The target is ribonuclease E from Cyanophyceae: MDLPSGGYIIIEPTEALTVIDVNSGSFTRSATSRETVLWTNSEAATEIARQLRLRNIGGVIIVDFIDMDSRRDQLKLLEHFNKALKVDKARPQIAQLSELGLVELTRKRQGKTFMSCLGNPVPSAVV

The starting design is a 63-residue minibinder: SREAARRERAQLTVNFGEIMRFYRRRLAAARSGDEADEIRRKIDRLERGFPEMLRLIDERGAQ

Computed backbone of the complex, before any changes:
Amino acid sequence: MDLPSGGYIIIEPTEALTVIDVNSGSFTRSATSRETVLWTNSEAATEIARQLRLRNIGGVIIVDFIDMDSRRDQLKLLEHFNKALKVDKARPQIAQLSELGLVELTRKRQGKTFMSCLGNPVPSAVV
Amino acid sequence: SREAARRERAQLTVNFGEIMRFYRRRLAAARSGDEADEIRRKIDRLERGFPEMLRLIDERGAQ
């Protein structure tokens, strides 16, 4: 999924959780790209919040934002992400910033998954 | 407690395994050197951080 600034995100469901990977893309890297990284991560946060609703992604979600050196910028990003998540009726909650530098959040399942339609324990190898 | 630390370590190990599997797949499919380098940096960060996270969990459990 491409972002307006030239970055992109990848959303990958796994058996235990959903991984979301934020990438800077092909734009030129520079020593003064700190503001660009915050901007790209903020765009990603908005798009991730939208995609969680559109795809009805529930359970544990791990977001690997582009690395940021500034604690202040990290807090700005989390504040922006919380605002973008606020409109979601499934009440996503940022559980923690892990010591690995990953943002962990949970989101309530809204009852529309392949598993919610089966009614019995069927092998879920495709999910 | 020691039991809480064991549960926390197990959960971290599962999450780490899923994330590393994802990144290794991405690295194998990388379409440019710049993309591969970005993915390698993420893998390196996670591989260096995981043992330290286990140590911190063990330290908390020893109290």

The site is a set of target strands bearing hydrophobic residues (Ile10, Val19, Val60, Ile62) among acidic ones (Glu12, Asp21, Asp64). Around them lie a loop from Thr14 to Leu17, another carrying Phe27, and a helical stretch from Ser98 to Leu100. The binder lays two helices on this surface. All structures and effects here come from comparing computed models, and none was measured. Each round makes substitutions in the parent, the best design so far.

Does binding get better or worse with V14A? Most likely neither, by prediction, so the parent stays. Val14, on the binder's first helix, only grazes the target's Ala16, and alanine makes no lasting contact. There seems to be little here to lose.

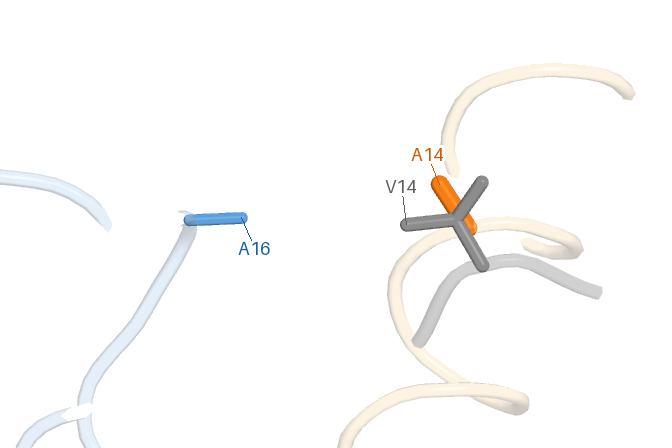
V14A beside target Ala16, with the old side chain in gray, the new one in orange and the target in blue. Here and below, any dashes link polar atoms that lie close in one sampled model; the discussion ignores those that don't recur across predictions.

Should K42H worry me or encourage me? It should worry you: binding is predicted to worsen greatly. Lys42, on the binder's second helix, forms a salt bridge with target Asp21 and hydrogen bonds to Asn23 and the Val22 backbone. Histidine is shorter and mostly neutral, so it probably cannot do the same. The variant cannot be placed reliably on the target, however, and its contacts are unknown.

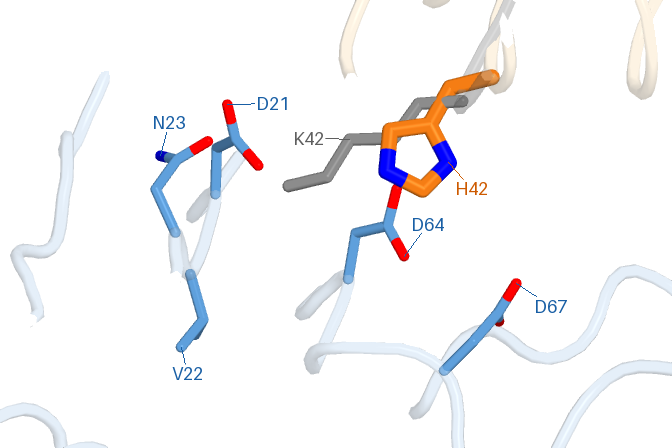
K42H laid onto the parent's pose, near target Asp21, Val22 and Asn23.

Should I prioritize E18K with E38D? No, predicted binding falls. Binder Glu18 hydrogen bonds to target Thr14 and rests against Thr14, Ala16 and Leu17, whereas lysine keeps only Leu17. Binder Glu38, shortened to aspartate, trades a hydrogen bond to the target's Ser24 backbone for contact with Phe27. Hydrogen bonds from binder Arg26 to target Asn23 and from binder Arg45 to the target's Leu100 backbone also disappear. Either substitution could be responsible.

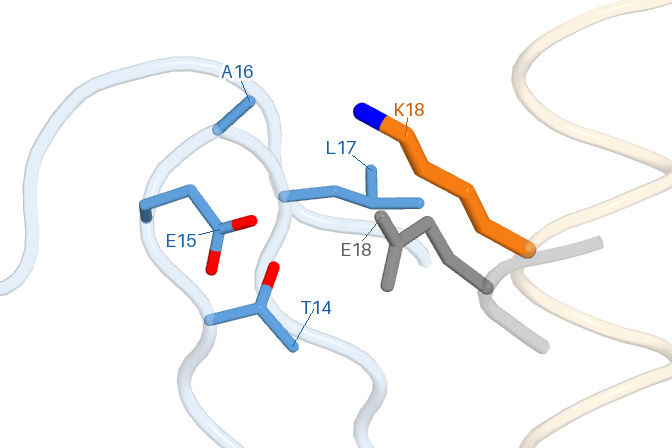
E18K with target Thr14, Glu15, Ala16 and Leu17.

How is binding affected by E35K with E38F? Negatively, in the model. These glutamates on the second helix hydrogen bond to the target's Tyr8 and Ser24 backbone, respectively, and both replacements lean on target Phe27 instead. That packing apparently fails to compensate, even with new bonds from binder Lys42 to target Asp64, though the two substitutions cannot be judged separately.

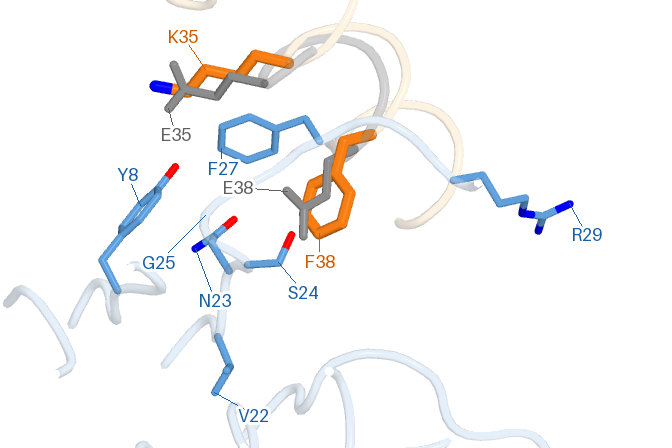
E35K and E38F near target Tyr8, Ser24 and Phe27.

If we make E18L, do we lose affinity? No, we are predicted to gain it, and this variant becomes the parent. Binder Glu18 hydrogen bonds to target Thr14 but sits near the like charge of Glu15. Leucine gives up the bond while still packing against Thr14 and Ala16. Binder Arg21 now pairs with target Glu15, and binder Leu56 meets target Glu99. Relieving repulsion while keeping the loop covered is a plausible explanation.

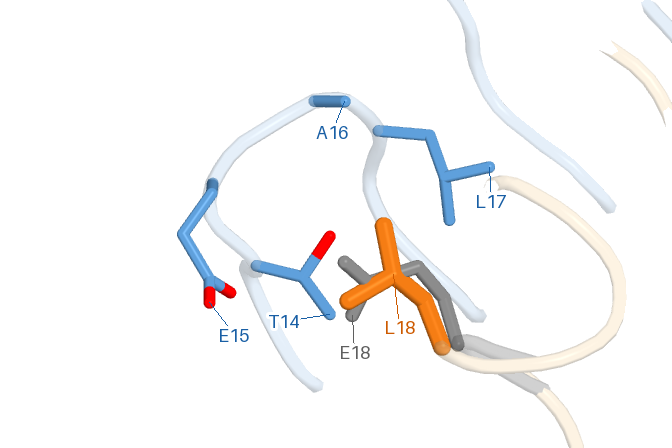
E18L with target residues Thr14 to Leu17.

Is the E38I variant a better or a worse binder? Most likely neither: the prediction hardly moves, and the parent is kept. Binder Glu38 lies against target Asn23 and hydrogen bonds to Ser24. Isoleucine merely brushes Asn23, and binder Glu35 loses its bond to target Tyr8. These polar contacts therefore look dispensable.

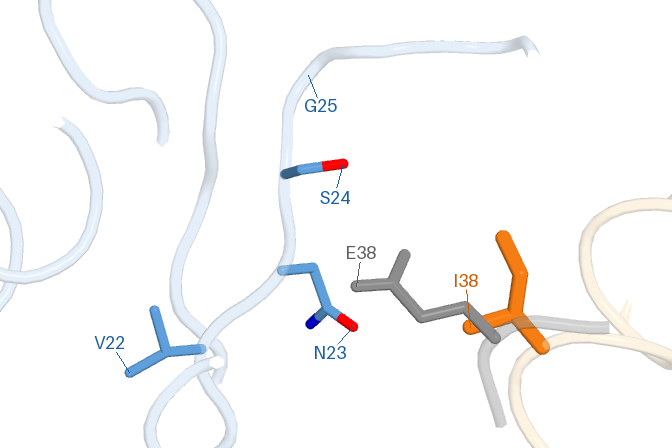
E38I near target Val22, Asn23 and Ser24.

Is R26T with E38D cause for concern or for hope? Concern, as binding is predicted to worsen sharply. Arg26, on the binder's first helix, forms a salt bridge with target Asp21, hydrogen bonds to Tyr8 and Asn23, and lies along Ile10. Threonine scarcely reaches Ile10. Binder Asp38 exchanges the bonds to target Ser24 for a salt bridge with Arg29, but binder Arg41 ends up near that same positive charge. Losing Arg26 is a likely cause, although this round does not isolate it.

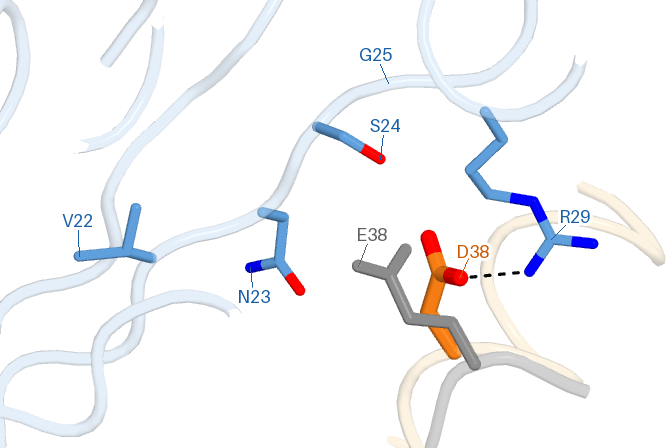
E38D with target Asn23, Ser24 and Arg29.

Should R26G be high on my list of binders to make? No, predicted binding falls steeply. Glycine has no side chain to replace the arginine's contacts with target Tyr8, Ile10, Asp21 and Asn23. The loss spreads, as binder Leu18, Arg21 and Glu35 let go of target Ala16, Glu15 and Tyr8, respectively. Glycine may also loosen the helix.

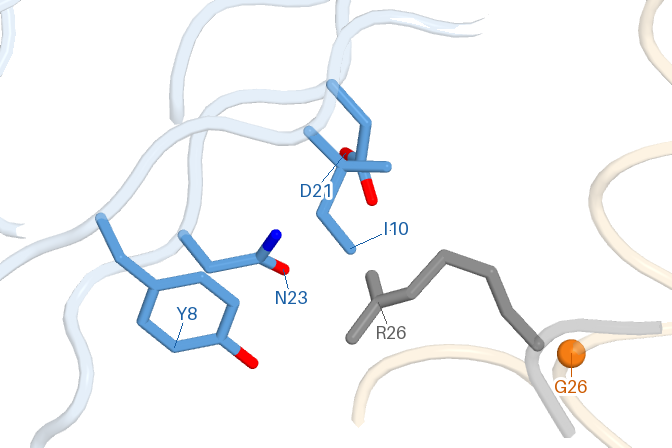
R26G with target Tyr8, Ile10, Asp21 and Asn23.

What does R26L do to binding? It lowers it, according to the prediction. Leucine keeps the packing against target Ile10 but cannot make the arginine's polar bonds, and binder Lys42 loses its hydrogen bond to target Asn23. The drop is smaller than with glycine, which suggests that both the hydrocarbon stem and the charged tip of arginine contribute.

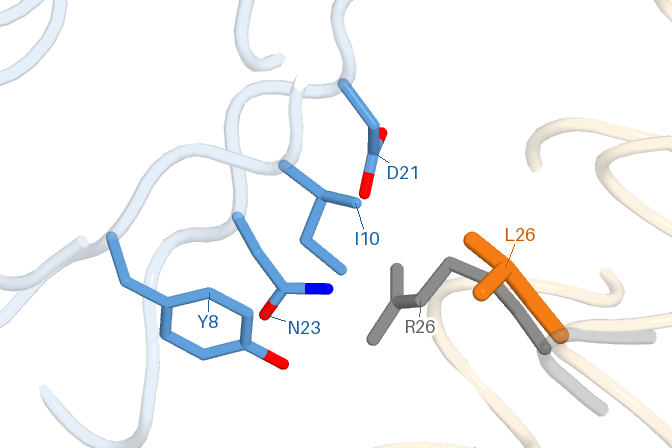
R26L with target Tyr8, Ile10, Asp21 and Asn23.

If we make E35Y, do we lose affinity? Yes, computed affinity falls a long way. Tyrosine only skims target Tyr8, Ile10 and Asn23, and the glutamate's bond to Tyr8 is gone. E38I sheds that bond harmlessly, so the likelier cause is the ring disturbing its neighbors: binder Arg26 loses its hydrogen bonds to target Tyr8 and Asn23, and binder Lys42 also releases Asn23.

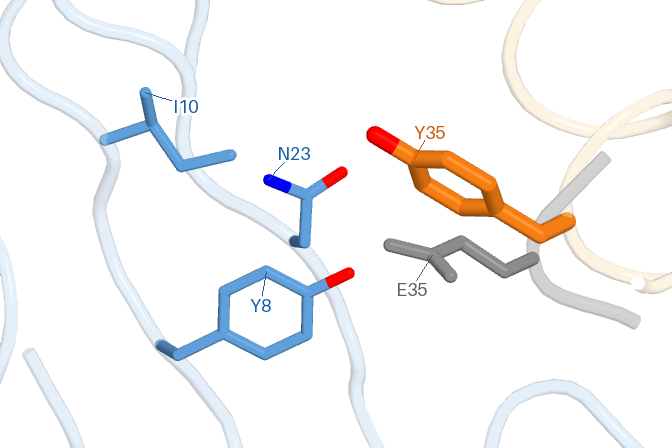
E35Y beside target Tyr8, Ile10 and Asn23.

Can you tell me whether N15W makes binding worse or better? Better, the model predicts, and it joins E18L in the parent. Asn15, on the binder's first helix, touches only target Leu17. Tryptophan keeps that contact and extends to Val60 and Glu104 on the target's strands. Its broad ring presumably buries surface that asparagine is too small to cover.

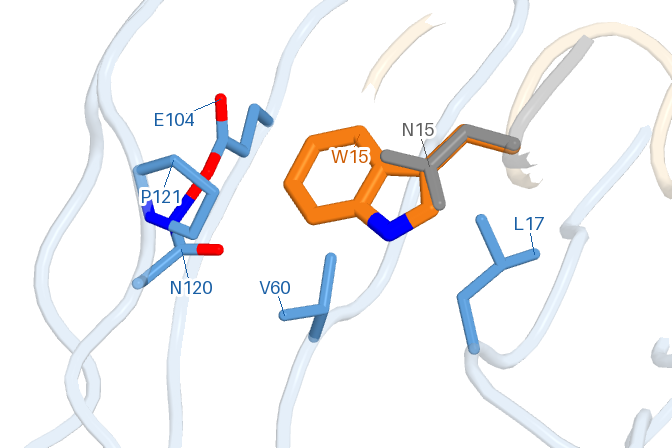
N15W with target Leu17, Val60 and Glu104.

Should I be wary of L18R or welcome it? Be wary, since binding is predicted to be much worse. Arginine leaves the leucine's place against target Thr14 and Ala16 and touches Leu17 instead. It forms no salt bridge with target Glu15, and binder Arg21 loses its own. With the glutamate and lysine results, this suggests that position 18 prefers nonpolar packing to either charge.

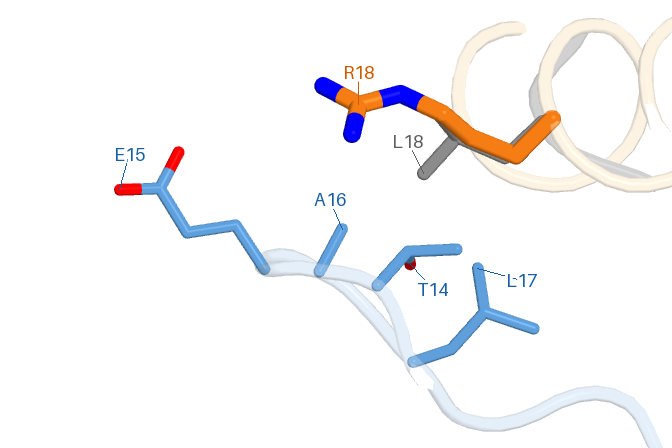
L18R with target residues Thr14 to Leu17.

Does R45D deserve priority? No, expected binding drops heavily. Arg45, on the binder's second helix, forms a salt bridge with target Asp64 and a hydrogen bond to the Leu100 backbone. Aspartate makes neither and brings negative charge near target Asp67, probably adding repulsion. Binder Glu38 and Leu46 also lose their hold on target Ser24 and Leu102, respectively.

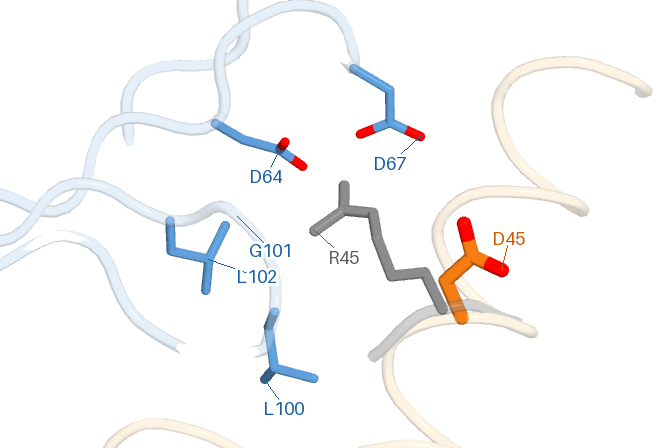
R45D near target Asp64, Asp67 and Leu100.

How does binding respond to F22L with L46V? Very negatively, by prediction. Phe22, on the binder's first helix, spreads over target Ile10, Glu12, Val19 and Asp21, while leucine reaches just Thr14 and Val19. On the second helix, shortening Leu46 to valine removes its contact with target Leu100 and Leu102. Both substitutions reduce packing, so neither can take the blame alone.

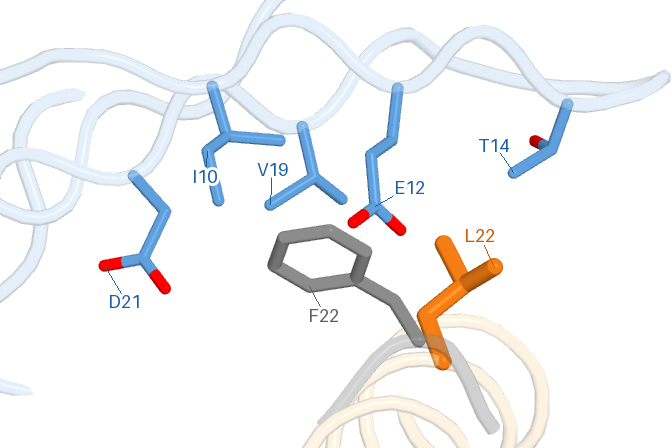
F22L with target Ile10, Glu12, Thr14, Val19 and Asp21.

Does R45L cost us affinity? Yes, modelled affinity falls greatly. Leucine has only glancing contact with target Asp67 and Leu100, and binder Lys42 loses its bond to target Asn23. Since a neutral replacement also fares badly, repulsion is unlikely to be the whole story for R45D. The arginine's own bonds appear to matter.

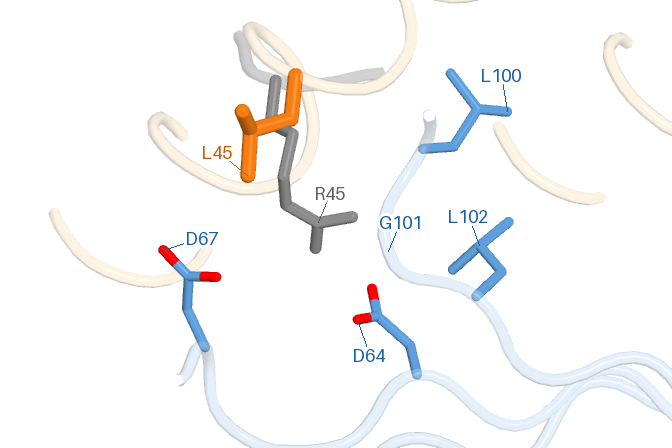
R45L near target Asp64, Asp67 and Leu100.

Is binding stronger or weaker with E38Y? Weaker, the prediction says. Tyrosine abandons target Ser24, rests on Phe27 and hydrogen bonds to the Val22 backbone. Binder Lys42 loses its bonds to that backbone and to target Asn23, gaining a salt bridge with Asp64. As isoleucine is tolerated here, the trouble may be a large ring displacing the lysine.

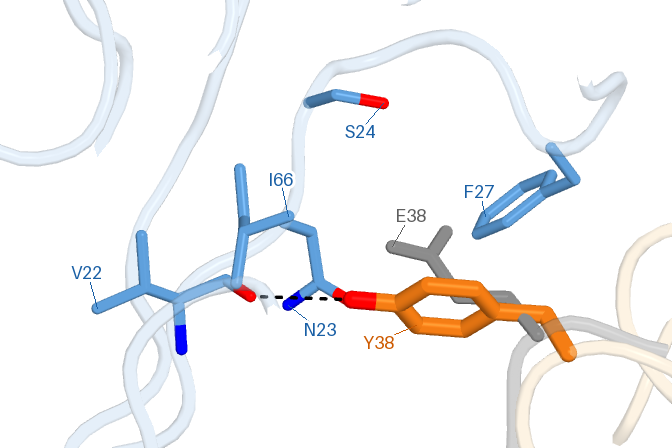
E38Y with target Val22, Asn23, Ser24 and Phe27.

Should I feel uneasy or hopeful about F22M? Uneasy, because binding is predicted to suffer badly. Methionine keeps target Glu12 and Val19 but misses Ile10 and Asp21. Binder Ile19 gains contact with target Val19, yet binder Arg26 and Lys42 lose hydrogen bonds to target Tyr8 and Asn23, respectively. The flat, rigid phenyl ring seems both to cover the strands and to support the polar bonds beside it.

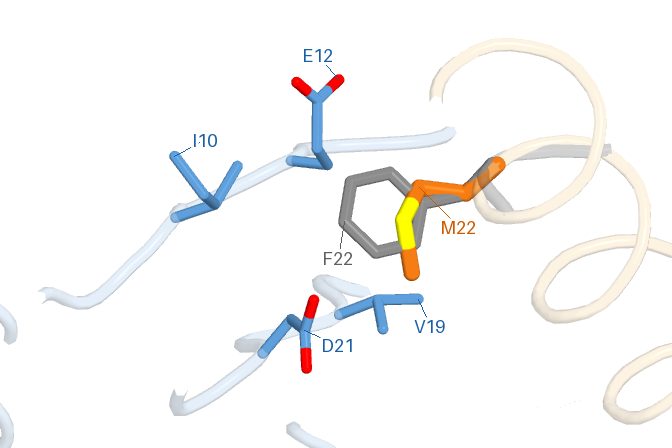
F22M with target Ile10, Glu12, Val19 and Asp21.

Should I prioritize E38S with E52N? Yes, predicted binding rises, and both enter the parent. Serine gives up the glutamate's contacts with target Asn23 and Ser24. Farther along the second helix, Asn52 settles against target Glu99, where Glu52 has no stable contact. Binder Met53 gains target Leu97, though it and binder Leu46 slip off target Leu100. Removing negative charge opposite an acidic surface may help, but neither substitution is tested alone.

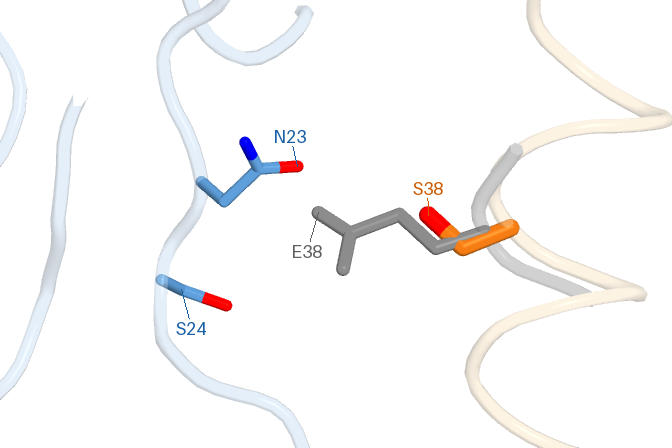
E38S beside target Asn23 and Ser24.

How is binding affected by M53Q? Positively, in the model, so the substitution is kept. Met53, on the binder's second helix, lies against target Leu97 and Glu99. Glutamine retains both, adds Leu100 and hydrogen bonds to the backbone of Ser98 and Glu99. Binder Leu12 also meets target Leu97, and binder Leu46 regains target Leu100. Glutamine probably suits this spot because it combines a similar reach with an amide that can bond to exposed backbone.

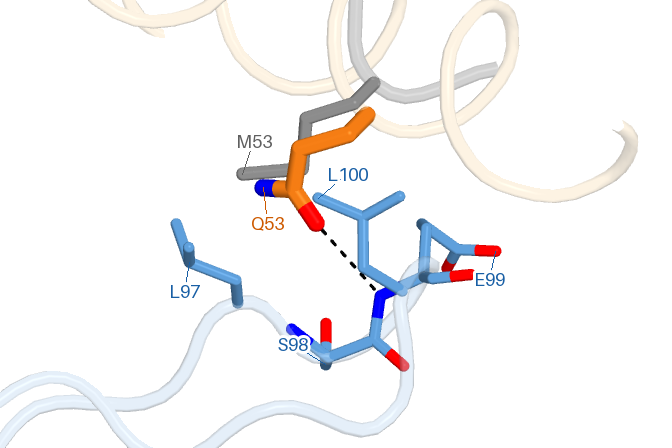
M53Q with target Leu97, Ser98, Glu99 and Leu100.

The best design carries N15W, E18L, E38S, E52N and M53Q. Its interface is modelled with confidence, and it is predicted to bind far better than the start.

Its sequence is: SREAARRERAQLTVWFGLIMRFYRRRLAAARSGDEADSIRRKIDRLERGFPNQLRLIDERGAQ

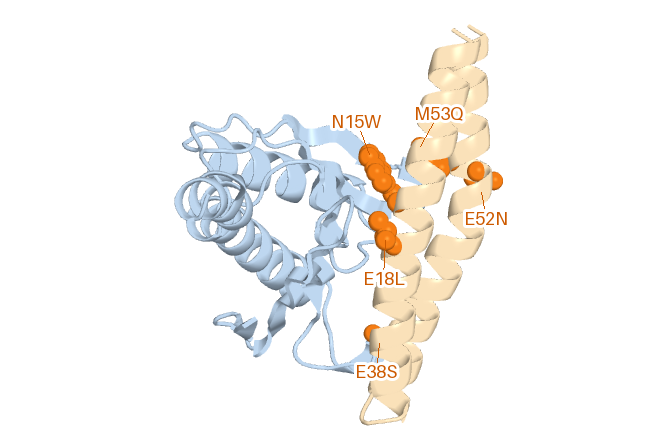
The final complex, with the target in pale blue, the binder in pale orange and the substituted side chains as orange spheres.

Against this target, the predictions favor an aromatic residue on the strands with long, positive side chains beside it. Binder Phe22 covers target Ile10 and Val19, binder Arg26 and Lys42 pair with target Asp21, and binder Arg45 pairs with target Asp64 and Asp67. Every variant altering one of these four binder residues fares worse. Binder Tyr23 hydrogen bonds to target Asp21 and Asp64, and binder Ile19 touches target Ile62, but neither position is varied.

The predicted gains lie around that core: tryptophan at binder position 15 for broad packing, leucine at 18 against the target's Thr14 loop, and glutamine at 53 for the target backbone at Ser98 and Glu99. Small neutral residues at 38 and 52 are favored as a pair.

The predictions argue against a charge at binder position 18, shorter neutral or acidic replacements for the core arginines and lysine, and aliphatic substitutes for Phe22. They also disfavor bulky rings at 35 and 38, where tyrosine disrupts the hydrogen bonds of its neighbors.